Interviewer: What is the target, and where does the binder sit on it?

Designer: It is a DUF3168 domain-containing protein from Roseobacteraceae, possibly just one domain of it. The binder is a nanobody, modelled against a patch of helices and adjoining loops. Structures and outcomes alike are computed from a predicted interface, with nothing measured in a lab.

Interviewer: The target sequence is MEETLFQVLSPLGHPVVWGVFDEEQPYPQISLQQISGPGNHTLTGRGGIETARVQINVDAETYLDARDTAAQIALALEAIRNTGGIVRCYELNRRAAHSAADGDVIRRFSLDFKVRYRA

The starting nanobody is QVQLQESGGGLVQPGGSLRLSCAASGFTDSILAERWYRQAPGEEREFVAFIYVANGYANYADSVKGRFTISRDNGKNTLYLQMNSLKPEDTAVYFCVAFGYNGEKSWGQGTQVTVSS

This is the structural model for those sequences.
Amino acid sequence: MEETLFQVLSPLGHPVVWGVFDEEQPYPQISLQQISGPGNHTLTGRGGIETARVQINVDAETYLDARDTAAQIALALEAIRNTGGIVRCYELNRRAAHSAADGDVIRRFSLDFKVRYRA
Amino acid sequence: QVQLQESGGGLVQPGGSLRLSCAASGFTDSILAERWYRQAPGEEREFVAFIYVANGYANYADSVKGRFTISRDNGKNTLYLQMNSLKPEDTAVYFCVAFGYNGEKSWGQGTQVTVSS
């Protein structure tokens, strides 16, 4: 699941990481975090299809860059249809936030996705 | 494995048009997205455009927006770049790249585009 999500976002041309970047990277930046693990509410979910909730954060120098990059992410993930071990991704939430840093304000968009995948 | 072969390059006058093709063969069902890059002599490769195979989502570098159109014929596994209103600064070798769901990247050999009066 994690490797496929990384590869789906790679063609966008922005830095992508699971967790946090080890080195300084150009903006916009994309980071992924798994918020919740496998937790199925149906019998078919236990039949090899699992669900994860993944948060994707975009950090950028401007609001427009963060917003536009978030839109790109959503469109890229929408391209997944039962390939690479992922059945589909569903956008649950998209919200603007800011990640305050001393002296600078970094603009952030956060997206939550439900990821259905073959475990 | 995916193999890519570009074609359609050539010499064209400023203001002219060309259409580049990139035919994919091999394990083409593994292709997630494709990109056009270009590289002028002595420069780094420059992003031109991308397209996602399944939903047709495409985007462009600012330097080519409104002049270039990326498209894909999924039935033929062929990527296209329609280049209009060509300028001398578009002179470069143009490469197609396929991105696989498994993280594999496949590159074509490139096709030369020369815009000169």
């Amino acid at each position: 699941m994690e490797e496929t999500l990384f590869q789906v976002l790679s063609p966008l041309g922005h830095p992508v990481v699971w967790g946090v970047f080890d080195e300084e990277q150009p903006y916009p930046q994309i980071s992924l975090q798994q918020i919740s693990g496998p937790g199925n509410h149906t019998l078919t979910g236990r039949g090899g299809i699992e669900t994860a909730r993944v948060q994707i954060n975009v950090d950028a120098e401007t609001y427009l860059d963060a917003r536009d990059t978030a839109a790109q992410i959503a469109l890229a993930l929408e391209a997944i249809r039962n390939t690479g071990g992922i059945v589909r991704c569903y956008e649950l939430n998209r919200r603007a936030a800011h990640s305050a840093a001393d002296g600078d304000v970094i603009r952030r968009f956060s997206l939550d996705f439900k990821v259905r995948y073959r475990a | 494995q995916v193999q890519l072969q570009e074609s359609g390059g050539g010499l064209v006058q400023p203001g002219g048009s060309l259409r580049l093709s990139c035919a994919a063969s091999g394990f083409t069902d593994s292709i997630l997205a494709e990109r056009w890059y270009r590289q002028a002599p002595g420069e780094e490769r420059e992003f031109v455009a991308f397209i996602y195979v399944a939903n047709g989502y495409a985007n462009y570098a600012d330097s080519v927006k409104g002049r270039f159109t990326i498209s894909r014929d999924n039935g033929k596994n062929t990527l296209y770049l329609q280049m209009n209103s060509l300028k001398p600064e578009d002179t470069a070798v143009y490469f197609c790249v396929a991105f696989g769901y498994n993280g594999e990247k496949s590159w074509g050999q490139g096709t030369q585009v020369t815009v000169s009066s």

Numbering runs sequentially along each chain, with no antibody scheme. Each mutant is compared with the template, the best design so far. What does the nanobody's Asn55→Leu do?

Designer: Asn55, in CDR2, hydrogen-bonds to the target's Glu78 and Leu75 backbone, and rests against Ala79. The change is a large predicted loss, leaving no reliable pose. Leucine is similar in size but its side chain cannot hydrogen-bond, so the amide probably matters.

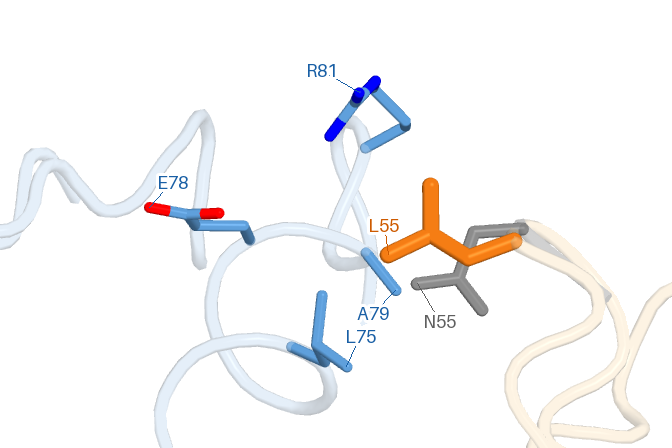
Asn55→Leu near target Leu75, Glu78 and Ala79, with the old side chain gray, the new one orange and target residues blue. Dashes in these pictures mark polar contacts in a single prediction; the text counts only contacts that most of the models share.

Interviewer: And Tyr101→Ser, in CDR3?

Designer: Tyr101 lies against the target's Val8 and Thr83. Serine is predicted to bind far worse, and its placement is uncertain. It keeps a hydroxyl but loses the ring, which likely supplies the packing.

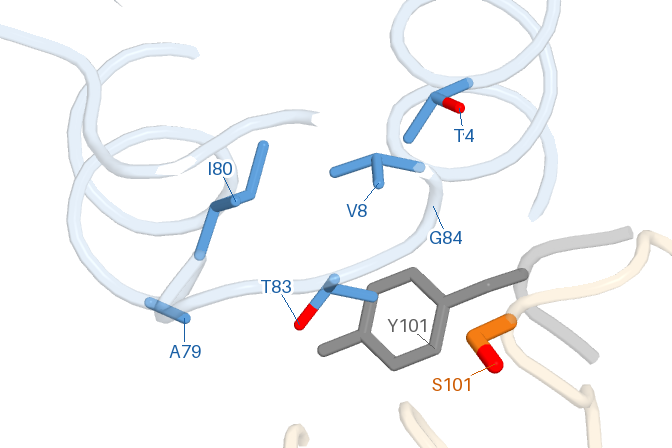
Tyr101→Ser with target Val8, Thr83 and Gly84.

Interviewer: What about Tyr52→Val?

Designer: This CDR2 tyrosine hydrogen-bonds to the backbone of the target's Val8 and nestles among Pro11, Leu12, Ala76 and Ala79. The modelled interface deteriorates sharply, with no trustworthy arrangement. Valine is presumably too short to span those helical residues, and it has no hydroxyl.

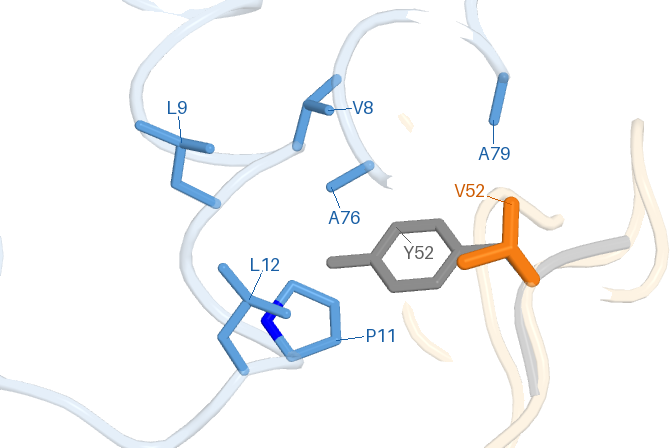
Tyr52→Val laid onto the template's pose, near target Val8, Pro11, Leu12 and Ala76.

Interviewer: How does Tyr57→Arg fare?

Designer: Tyr57, also in CDR2, leans on the target's Gln72 and Leu75. Arginine is predicted to weaken binding greatly, and the complex is no longer well defined. A flexible, charged chain may be a poor substitute for a flat ring against leucine.

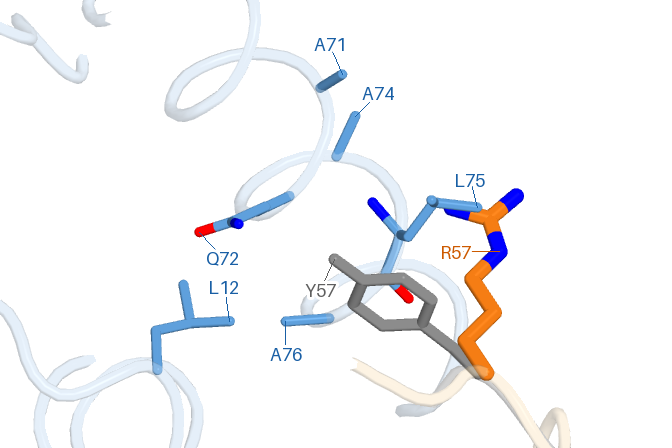
Tyr57→Arg laid onto the template's pose, near target Gln72 and Leu75.

Interviewer: What happens with Phe99→Thr?

Designer: Phe99, in CDR3, sits against the target's Pro11. The predicted loss is large, and no dependable pose emerges. Aromatic rings pair well with proline, and a small, polar threonine probably cannot cover it.

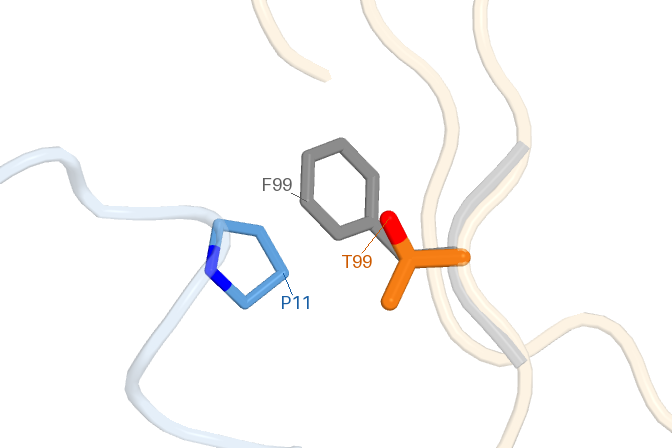
Phe99→Thr laid onto the template's pose, beside target Pro11.

Interviewer: And Gly103→Pro?

Designer: Gly103, in CDR3, only grazes the target's Gln7. The mutant is predicted to bind much worse, with no settled position. So faint a contact doesn't explain that. Proline restricts the backbone and may distort the loop.

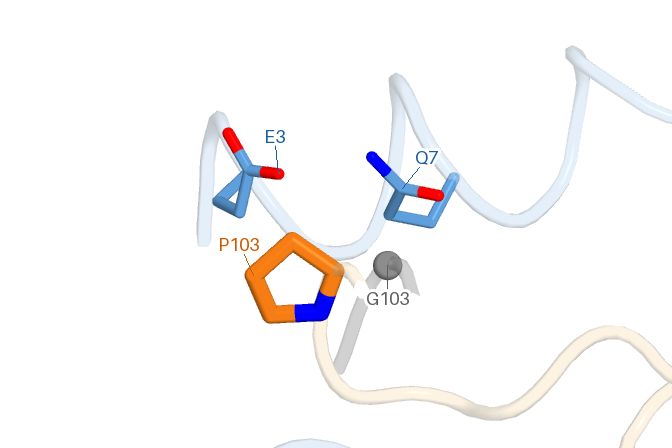
Gly103→Pro with target Glu3 and Gln7.

Interviewer: Back at position 52, what does Tyr52→Trp do?

Designer: The template's tyrosine bonds to the target's Val8 backbone from its place among Pro11, Leu12, Ala76 and Ala79. Tryptophan brings a large predicted loss and no credible pose. With valine also losing, the spot seems to need tyrosine's particular shape and hydroxyl, beyond mere hydrophobic bulk.

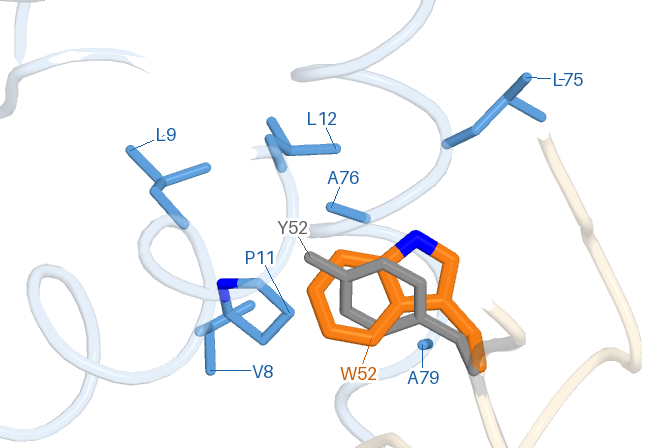
Tyr52→Trp laid onto the template's pose, near target Val8, Pro11, Leu12 and Ala79.

Interviewer: And Tyr57→Trp?

Designer: This replaces the ring lying on the target's Gln72 and Leu75. Again the modelled interface deteriorates badly, and the binder cannot be placed reliably. Neither arginine nor a larger aromatic stands in for tyrosine, which suggests that fit matters here as well as chemistry.

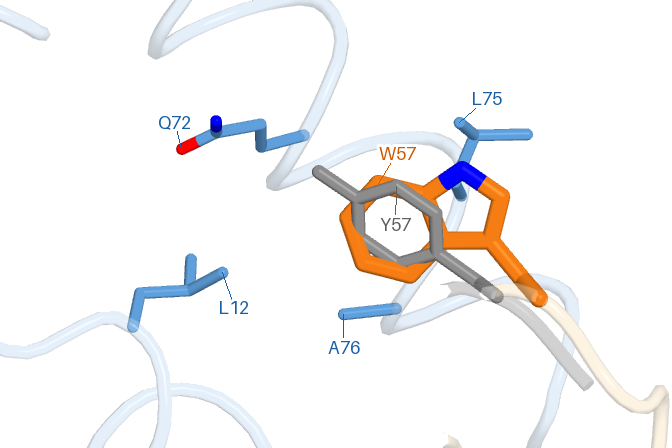
Tyr57→Trp with target Leu12, Gln72, Leu75 and Ala76.

Interviewer: What about Phe99→Ala?

Designer: It removes the ring that meets the target's Pro11. That is predicted to weaken binding severely, leaving the pose unresolved. Nonpolar alanine loses as threonine does, so the missing ring is a likelier cause than added polarity.

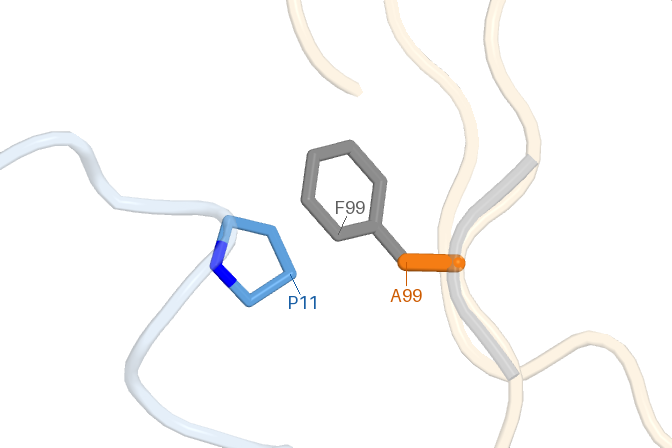
Phe99→Ala laid onto the template's pose, beside target Pro11.

Interviewer: How does Tyr101→Trp fare?

Designer: The tyrosine touches the target's Val8 and Thr83. This change is a predicted gain, and the mutant becomes the template. Trp101 lies against Thr83 and Gly84 and no longer packs against Val8, while the binder's Leu32 loses its contact with Pro11. The broader ring may cover that target loop better, since glycine leaves its backbone open to a flat partner.

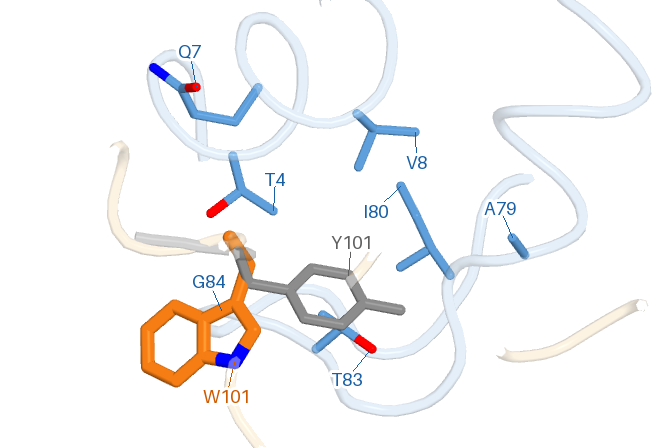
Tyr101→Trp with target Val8, Thr83 and Gly84.

Interviewer: From there, Trp101→Asn?

Designer: That swaps out the ring resting on the target's Thr83 and Gly84. Asparagine is predicted to bind far worse, with no convincing placement, so tryptophan stays. Together with serine, it suggests that small polar side chains cannot replace an aromatic surface here.

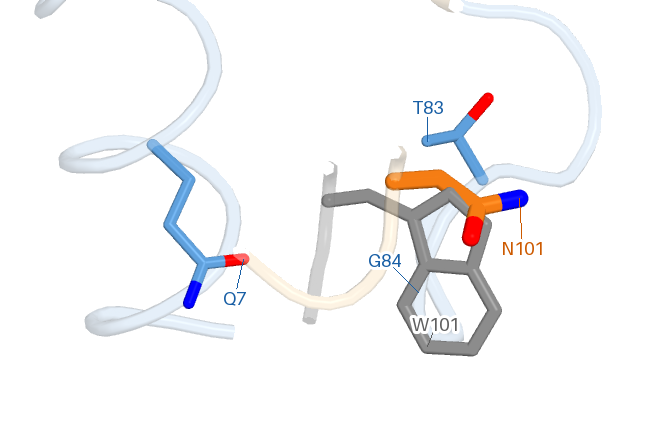
Trp101→Asn with target Gln7, Thr83 and Gly84.

Interviewer: What does Arg35→Lys do?

Designer: Arg35, on the CDR1 side of the binder, hydrogen-bonds to the backbone of the target's Pro11 and Leu12. Lysine is predicted to strengthen binding and is carried forward alongside Trp101. It keeps the bond to Pro11, gives up the one to Leu12, and now packs against Pro11 too. Both residues offer positive charge to backbone carbonyls at a helix end, but the slimmer lysine may fit more snugly.

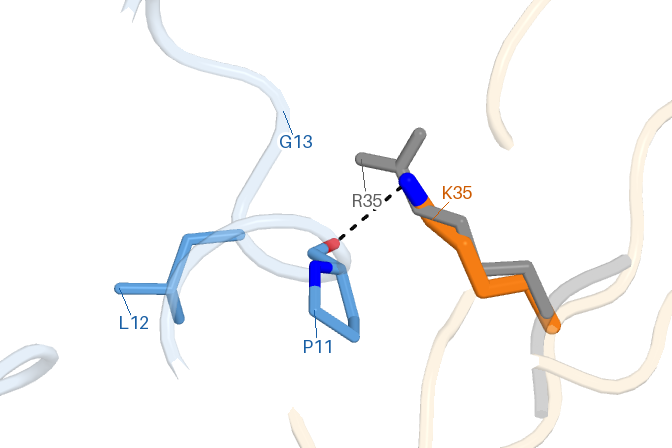
Arg35→Lys with target Pro11, Leu12 and Gly13.

Interviewer: And Ala54→Gly?

Designer: Ala54, in CDR2, touches the target's Ala79. The modelled interface improves, and Gly54 joins the template. The glycine only brushes Ala79 and Arg81, but the binder's Tyr57 gains a hydrogen bond to the target's Gln72. Removing the methyl group, or freeing the backbone, may let the loop settle better against the helix.

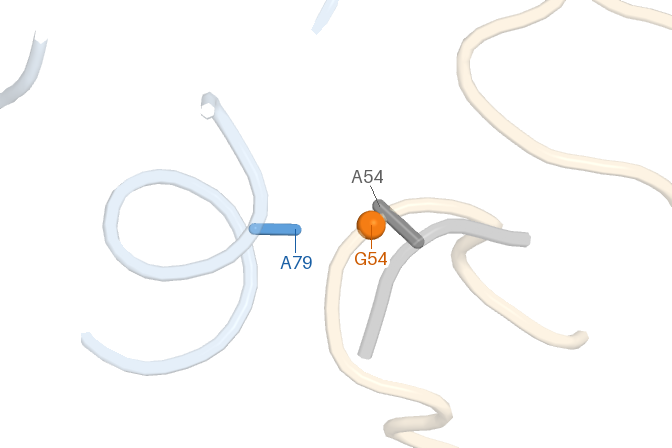
Ala54→Gly beside target Ala79.

Interviewer: What about Gly54→Ile?

Designer: The glycine makes only glancing contact with the target's Ala79 and Arg81. Isoleucine produces a large predicted loss, and no clear pose remains. Glycine leads alanine, and isoleucine trails far behind, which points to little room or a turn that disfavors a branched side chain.

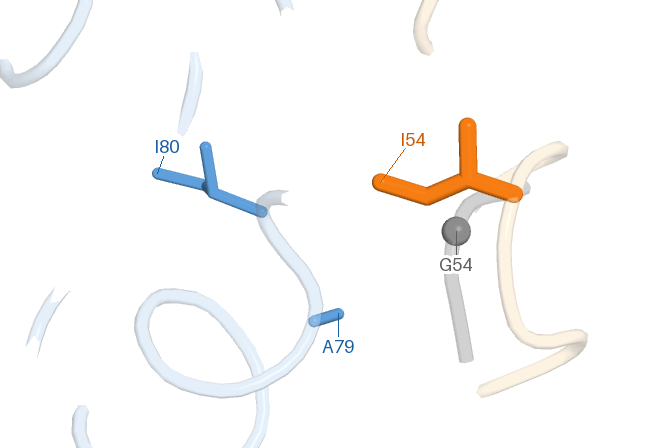
Gly54→Ile with target Ala79 and Ile80.

Interviewer: What does Phe99→Ala do on the current template?

Designer: Phe99 still lies against the target's Pro11. Once more the mutant is predicted to bind much worse and lacks a reliable pose. Even with Lys35 now packing against that proline, the ring appears to be needed.

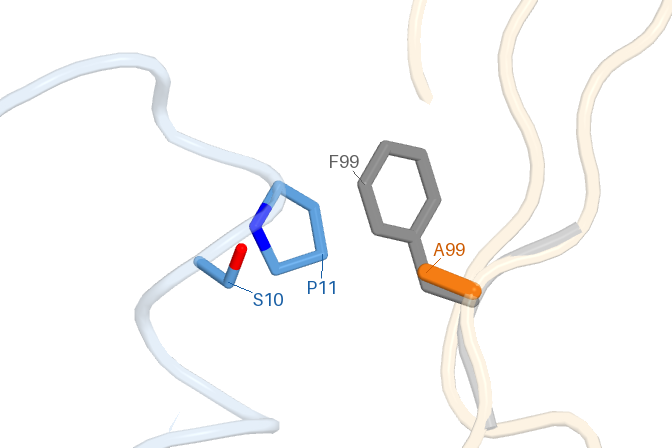
Phe99→Ala laid onto the template's pose, near target Ser10 and Pro11.

Interviewer: And Gly100→Ser?

Designer: Gly100, in CDR3, just skims the target's Gln7. Predicted binding is essentially unchanged, so the template keeps glycine. Serine skims Gln7 in the same way, while neighboring Trp101 trades its contact with the target's Thr83 for one with Thr4. The small side chain seems to be tolerated without adding anything.

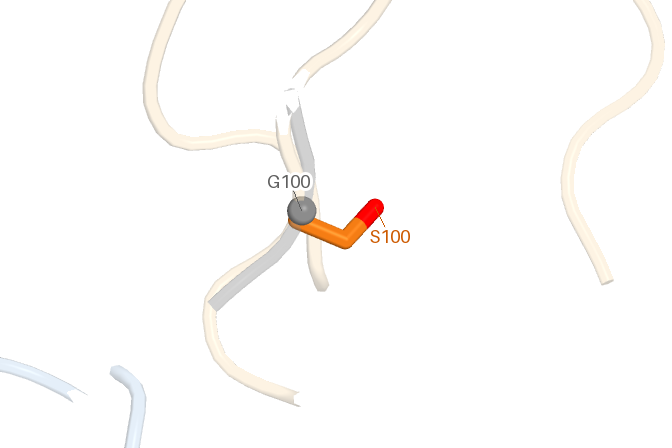
Gly100→Ser, with no target residue close enough to be drawn.

Interviewer: Which design comes out best overall?

Designer: The one carrying Tyr101→Trp, Arg35→Lys and Ala54→Gly. It is predicted to bind far better than the starting nanobody, with a confidently modelled interface, though whether it really binds is unknown.

Its sequence is QVQLQESGGGLVQPGGSLRLSCAASGFTDSILAEKWYRQAPGEEREFVAFIYVGNGYANYADSVKGRFTISRDNGKNTLYLQMNSLKPEDTAVYFCVAFGWNGEKSWGQGTQVTVSS

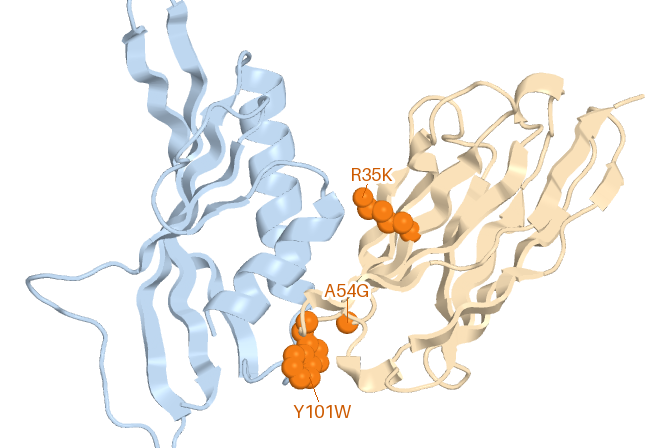
The whole final complex, with the target pale blue, the binder pale orange and the side chains that differ from the start as orange spheres.

Interviewer: So what does this target want from a binder?

Designer: The predictions favor close packing around the target's Pro11 and Leu12, backed by hydrogen bonds to its backbone. On the binder, that means an aromatic ring at 99, tyrosine at 52, and lysine in preference to arginine at 35. The binder's Leu32, Ala33 and Phe50 also pack along this stretch of the target, but no mutant tests them.

Along the target helix from Gln72 to Ala79, they favor the binder's Tyr57, a hydrogen-bonding asparagine at 55 and glycine at 54. Against the target's Thr83 and Gly84, they favor a broad ring at binder position 101, with tryptophan ahead of tyrosine.

They argue against small side chains at binder positions 52, 99 and 101, leucine at 55, arginine at 57, bulk at 54 and proline at 103. Ring size has to suit each spot: tryptophan is a predicted gain at 101 but a large predicted loss at 52 and 57.